# Minibinder mutations against a Mucilaginibacter oryzae CAP-Gly domain-containing protein

Target sequence: MNNENLAVGTRLRYTGKLFEGFDPQVPQAVFLGYDSNSWTGIWINYRGVVRFVSLSDIEVDKPLTEQ

Starting binder: SFAALDALAEELTEGVSEKMAAAYRFLAIFARKLGELHGMSDHQATNILKGLAITAEEMTIEETAELVENLYKNNPEVGISEADYEREIRIIRQ

Predicted starting complex, target first:
Amino acid sequence: MNNENLAVGTRLRYTGKLFEGFDPQVPQAVFLGYDSNSWTGIWINYRGVVRFVSLSDIEVDKPLTEQ
Amino acid sequence: SFAALDALAEELTEGVSEKMAAAYRFLAIFARKLGELHGMSDHQATNILKGLAITAEEMTIEETAELVENLYKNNPEVGISEADYEREIRIIRQ
């Protein structure tokens, strides 16, 4: 279980199974919170689509080494 | 019961531009309807609104209008009325 507490608004990358409308060149999404009715479910905003996904389907979207 | 959601919505709309107030009102409607659709707790629905608001605060007003439009058009199951959408998007884009 992931013990890290993601903050609402955290920028994510979606790394899960492809879904209709997902563009691999634009994997960014925003964390909208944990689902109260499941142990791994989370809500994300992907380009104006609000989706229920698994914690295993995302990573925190960190910038590469700063210039 | 969405008392915390309603309180956040009131807080977000206070003291901001007319356009941003309209945007936050739409986001609050969206979060409430999504919460009703999926049986979310007040806390979970409040987090939805908070996350969408944080996203909008990092945007230009034009980008915010696009977000509102995308939320309305791409999530039809949420059941936001056309009247509510048109009222808010008209203000945002005026």
């Amino acid at each position: 279980m992931n013990n890290e507490n993601l903050a609402v608004g955290t920028r994510l990358r979606y790394t899960g199974k492809l879904f209709e409308g997902f563009d691999p060149q634009v994997p960014q999404a925003v964390f909208l919170g944990y689902d109260s009715n499941s142990w791994t479910g989370i809500w994300i905003n992907y380009r104006g689509v609000v989706r229920f996904v698994s914690l295993s389907d995302i990573e925190v979207d960190k910038p590469l080494t700063e210039q | 019961s969405f008392a915390a959601l309603d309180a956040l919505a009131e807080e977000l709309t206070e003291g901001v531009s007319e356009k941003m107030a309209a945007a936050y009102r739409f986001l609050a409607i969206f979060a409430r309807k999504l919460g009703e659709l999926h049986g979310m707790s007040d806390h979970q629905a409040t987090n939805i609104l908070k996350g969408l608001a944080i996203t909008a605060e990092e945007m230009t007003i034009e980008e915010t209008a696009e977000l509102v439009e995308n939320l309305y058009k791409n999530n039809p199951e949420v059941g936001i009325s056309e009247a509510d959408y048109e009222r808010e998007i008209r203000i945002i884009r005026q």

All structures and binding outcomes here are computer predictions, not measurements.

## Helix 3 and its neighbors

The first mutant is G51W/I54N. In binder helix 3, G51 lies lightly against target V8, G9, V30, F31 and L32, while I54 rests on target G9. The pair is predicted to be strongly deleterious. The mutant has no reliable placement on the target. Tryptophan probably cannot fit where glycine sat, and asparagine gives up a nonpolar contact.

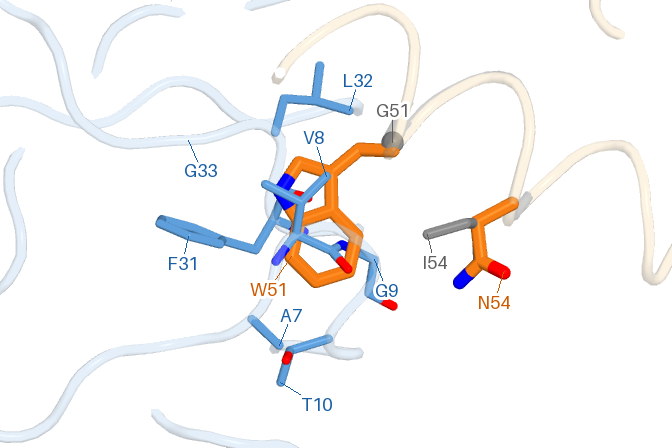
G51W/I54N laid onto the earlier pose near target V8, G9, F31 and L32, with old side chains gray, new ones orange and target residues blue. Each close-up shows one of several predicted models, with close polar atoms joined by dashes; some don't hold up in repeat predictions, and the text doesn't count them.

E58A/N70H changes the binder's salt bridge partner for target R11 and a helix 4 residue lying against target G48. A much weaker binder is expected, and its position is uncertain. Alanine cannot pair with arginine, and histidine may crowd the target loop.

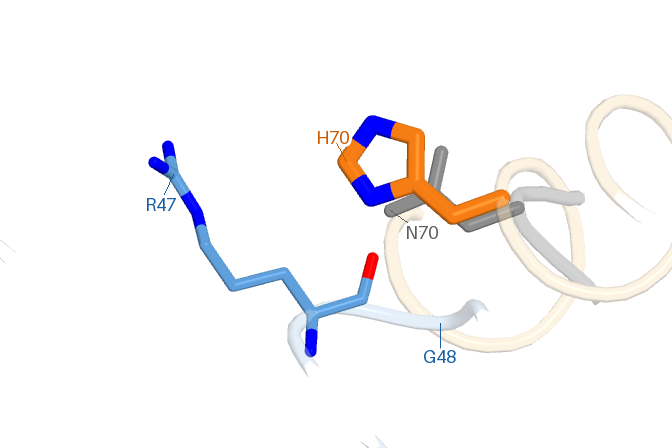
N70H beside target R47 and G48.

In L34Y/I54F, the binder residues replaced touch target W43 and G9, respectively. This is predicted to destabilize the complex severely. No dependable pose emerges, perhaps because one or both rings are too bulky for spaces that suit aliphatic side chains.

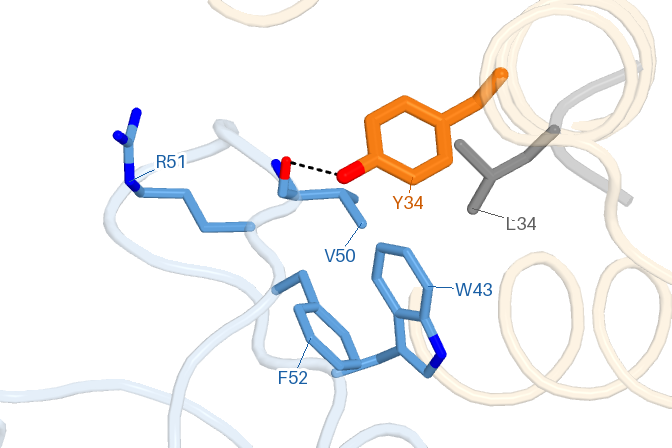
L34Y among target W43, V50, R51 and F52.

F30I/K50Y alters binder F30, which leans on target V50, and K50, which grazes target V8. The predicted effect is highly deleterious. Y50 now sits against V8 and binder L34 reaches V50, but I30 makes no lasting contact. The shorter isoleucine seems to leave a gap that these gains do not offset, though the tyrosine could also be responsible.

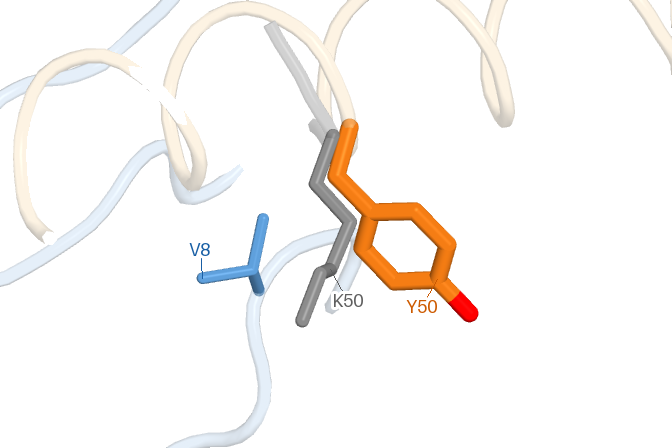
K50Y next to target V8.

G51V/N74D changes the closely surrounded binder glycine along with N74, which contacts target V49. The mutant is expected to bind far more weakly, and its pose is unresolved. Even valine may be too large at 51, while aspartate puts a charge beside a nonpolar residue.

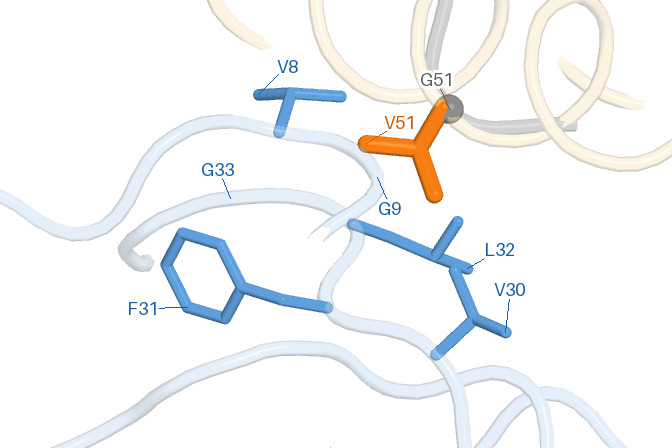
G51V laid onto the earlier pose, near target V8, G9, V30, F31 and L32.

E10R/L49A replaces residues in binder helices 1 and 3, neither in steady contact with the target. Prediction marks it as strongly deleterious, with no trustworthy pose. The contacts do not explain this, although shortening the leucine might loosen the binder's own fold.

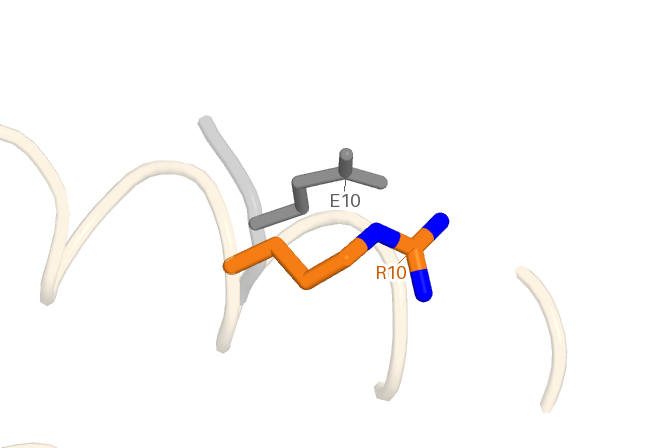
E10R, with no target residue close enough to draw.

## Helix 4 and the loop before helix 3

E58A/L71W changes the binder's partner for target R11 and the leucine covering target G48. The complex is predicted to be greatly destabilized, and the binder finds no clear position. Both the missing salt bridge and the bulk of tryptophan are plausible causes.

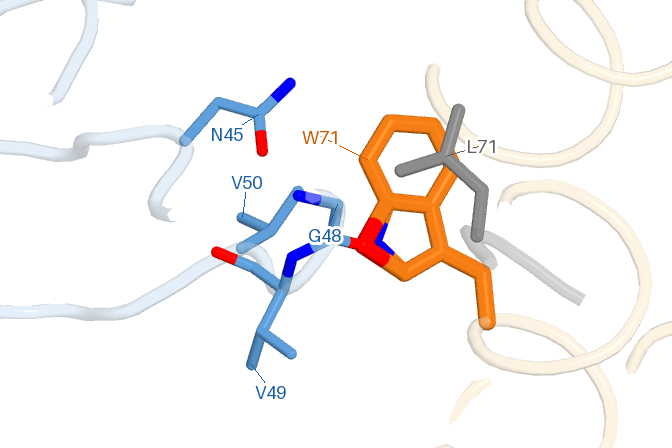
L71W near target N45, G48, V49 and V50.

S41T/L71W pairs the same mutation over target G48 with one at binder S41, a loop residue that brushes target S36. Much weaker binding is expected, again without a reliable pose. Since S41T is modest and E58 is intact, suspicion falls on the tryptophan, though it is never tested alone.

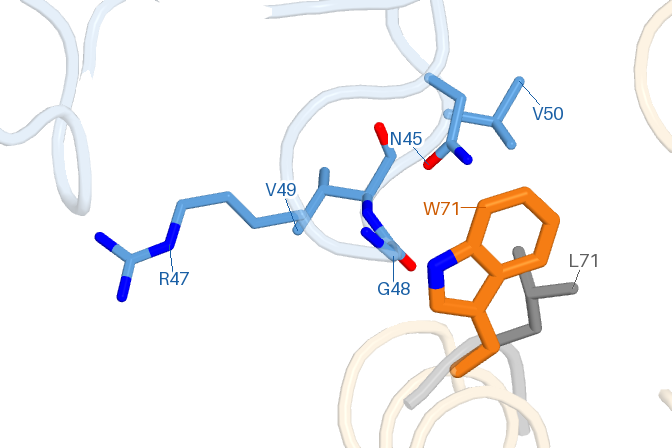
L71W laid onto the earlier pose, beside target N45, R47, G48, V49 and V50.

L27M/G39N involves binder L27, in helix 2 with no regular target contact, and G39, a loop residue just touching target N37. The pair is predicted to be beneficial, and it becomes the running best. Neither new residue holds a target contact, and binder L52 loses its contact with target L32. The gain may be indirect, through the binder's internal packing or loop shape.

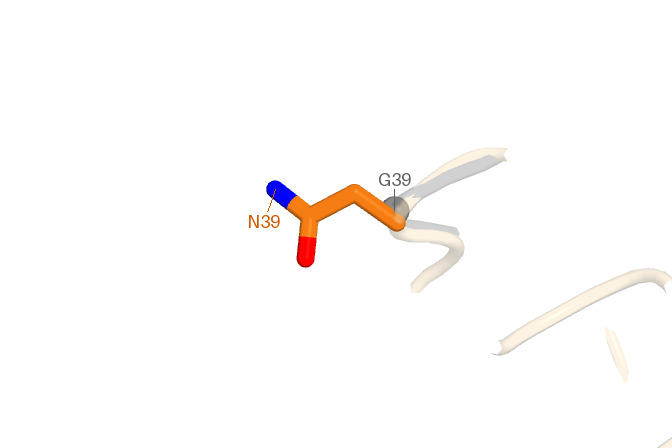
G39N, with no target residue within drawing range.

## The edges of the interface

On this background, K50R/N70S changes binder residues resting on target V8 and G48, respectively. It is predicted to be neutral and is not kept. R50 still lies against V8, while S70 only skims target R47 and G48. Arginine probably offers valine much the same aliphatic stem as lysine does.

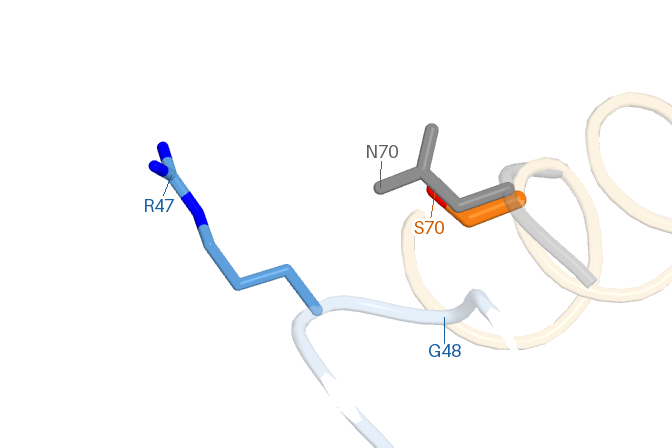
N70S alongside target R47 and G48.

A4R/E14A alters binder helix 1 and the following loop, at sites with no persistent target contact. Expected binding is about the same, so the running best stays. The new residues also make no steady contact, which likely explains the tolerance. Binder N70 loses touch with target G48 at no evident cost.

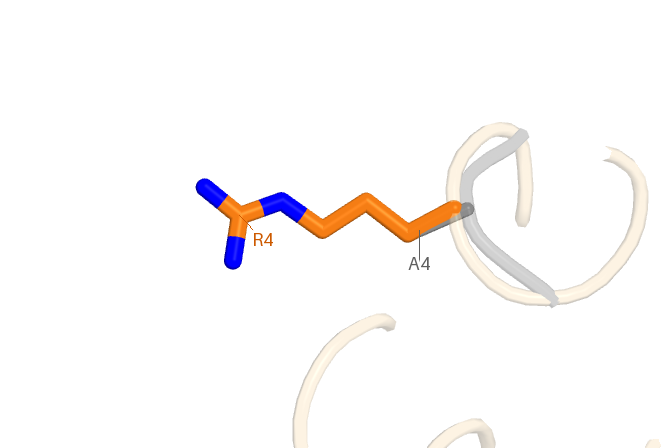
A4R, with no target residue near enough to show.

## Around target W43 and N45

L34E/H38F replaces two binder helix 2 residues that lie against target W43. A large destabilization is predicted, and no credible pose remains. Glutamate would be costly to bury against the indole, and phenylalanine lacks histidine's polar nitrogens, so either could be at fault.

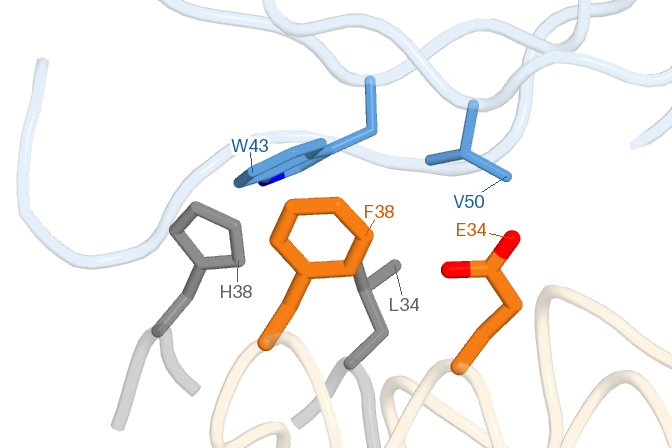
L34E/H38F with target W43 and V50.

Q44T/T55M changes binder Q44, which nestles against target D35 and S36 and hydrogen bonds to both, and T55, which lightly meets target V30 and N45. The mutant is expected to be a far weaker binder. T44 bonds instead to the backbone of target Y34, and the binder's S41 backbone bonds to S36. M55 settles on V30 and N45, while binder L52 loses N45. Threonine appears too short to stand in for glutamine, and methionine may displace the leucine.

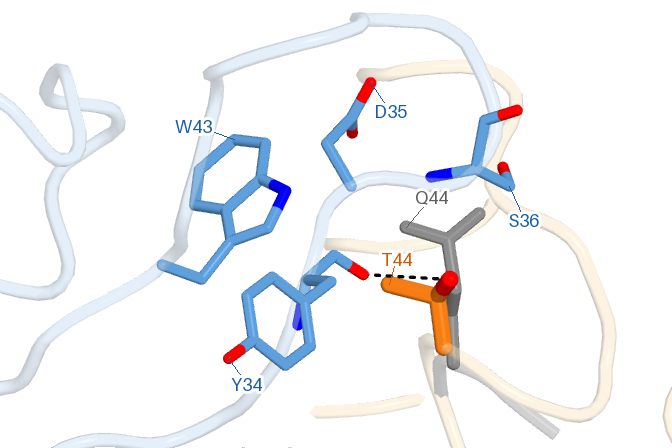
Q44T near target Y34, D35, S36 and W43.

In L34E/L52A, the binder leucines replaced contact target W43 and N45, respectively. This is predicted to be severely deleterious, leaving the binding mode undefined. A charge beside W43 is again a suspect, and alanine may leave a void over N45.

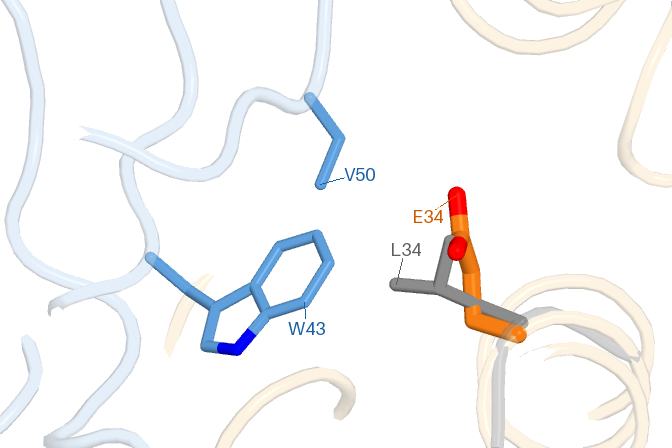
L34E laid onto the earlier pose, beside target W43 and V50.

## Helices 3 to 5

T46V/D84E mutates sites in binder helices 3 and 5 that have no consistent target contact. The predicted effect is neutral, and the pair is not carried forward. Neither new residue engages the target. Binder K50 and N70 lose their contacts with target V8 and G48, suggesting that those contacts contribute little.

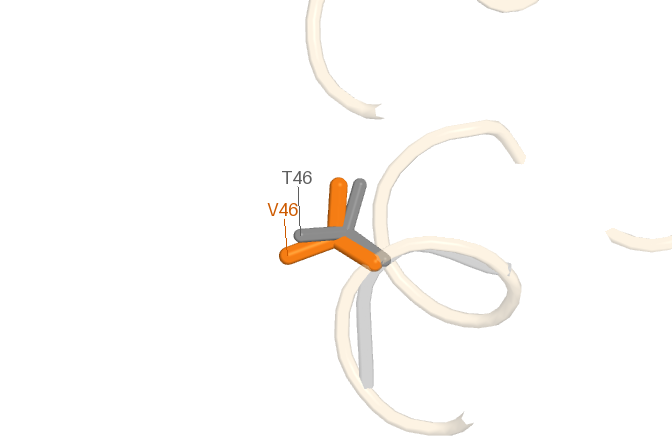
T46V, with no target residue close enough to appear.

L52F/L71A changes the binder leucines on target N45 and G48. Binding is expected to weaken sharply, and the placement becomes unreliable. Phenylalanine may overfill one site while alanine underfills the other.

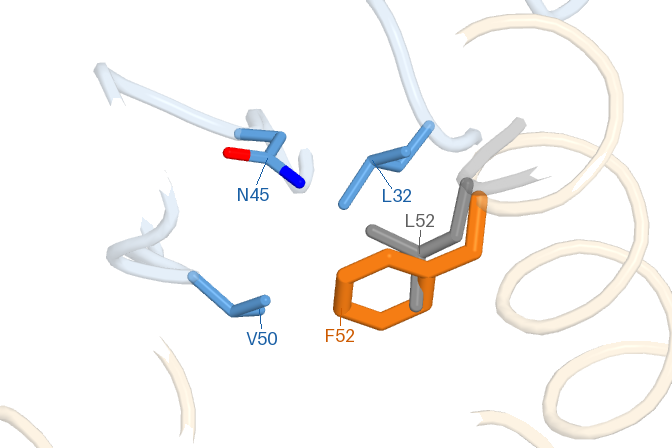
L52F among target L32, N45 and V50.

N70S/P76K changes binder N70, against target G48, and P76, a loop residue without a stable target contact. It is predicted to stabilize the complex and becomes the running best. S70 hydrogen bonds to the backbone of target R47, while K76 makes no steady contact. That bond may help, but N70S lacked it when paired with K50R, and that mutant was neutral. Replacing the proline may let the loop position the serine better, though neither mutation is isolated.

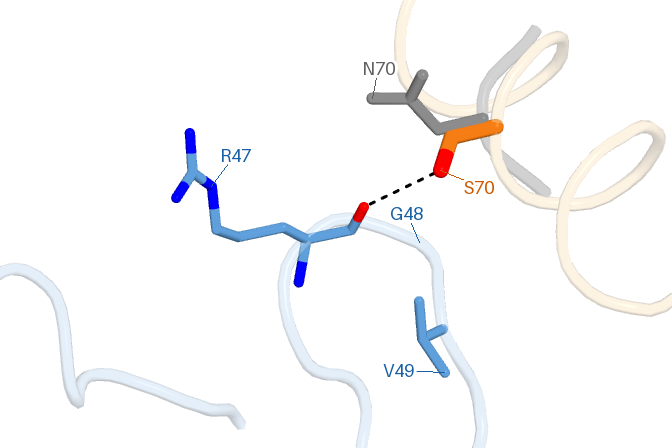
N70S with target R47, G48 and V49.

## What the target wants

The best design overall carries L27M/G39N/N70S/P76K. It is expected to be a much stronger binder than the start, and its interface is modelled with confidence.

Final binder: SFAALDALAEELTEGVSEKMAAAYRFMAIFARKLGELHNMSDHQATNILKGLAITAEEMTIEETAELVESLYKNNKEVGISEADYEREIRIIRQ

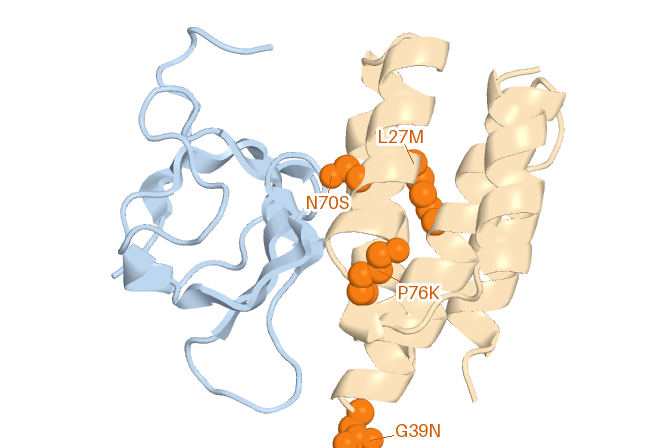
The final complex, with the target pale blue, the binder pale orange and side chains that differ from the start as orange spheres.

The predictions favor a closely fitted, largely nonpolar center. Binder L34, H38, M40 and I48 surround target W43, and F30 covers target V50. Binder I48 and L52 meet target L32, with L52 also on N45. Glycine at binder 51 appears to let helix 3 approach closely, and medium aliphatic side chains at 54 and 71 suit target G9 and G48.

Around this center, the predictions favor keeping the polar partners: a glutamine at binder 44 to reach target D35 and S36, a glutamate at 58 for target R11, and N75 bonding to the backbone of target G48 and V50. A small hydroxyl at binder 70 can reach the target R47 backbone, and neutral N74 lies against target V49.

They disfavor added bulk at binder 51, aromatic rings at 34, 52, 54 or 71, acids at 34 or 74, and shorter side chains at 30, 44, 52, 58 or 71. Every mutation came in a pair, so each of these preferences is an inference. Peripheral sites offer more freedom, and both predicted gains came from pairs that left the center intact, but E10R/L49A shows that residues without target contacts can still matter.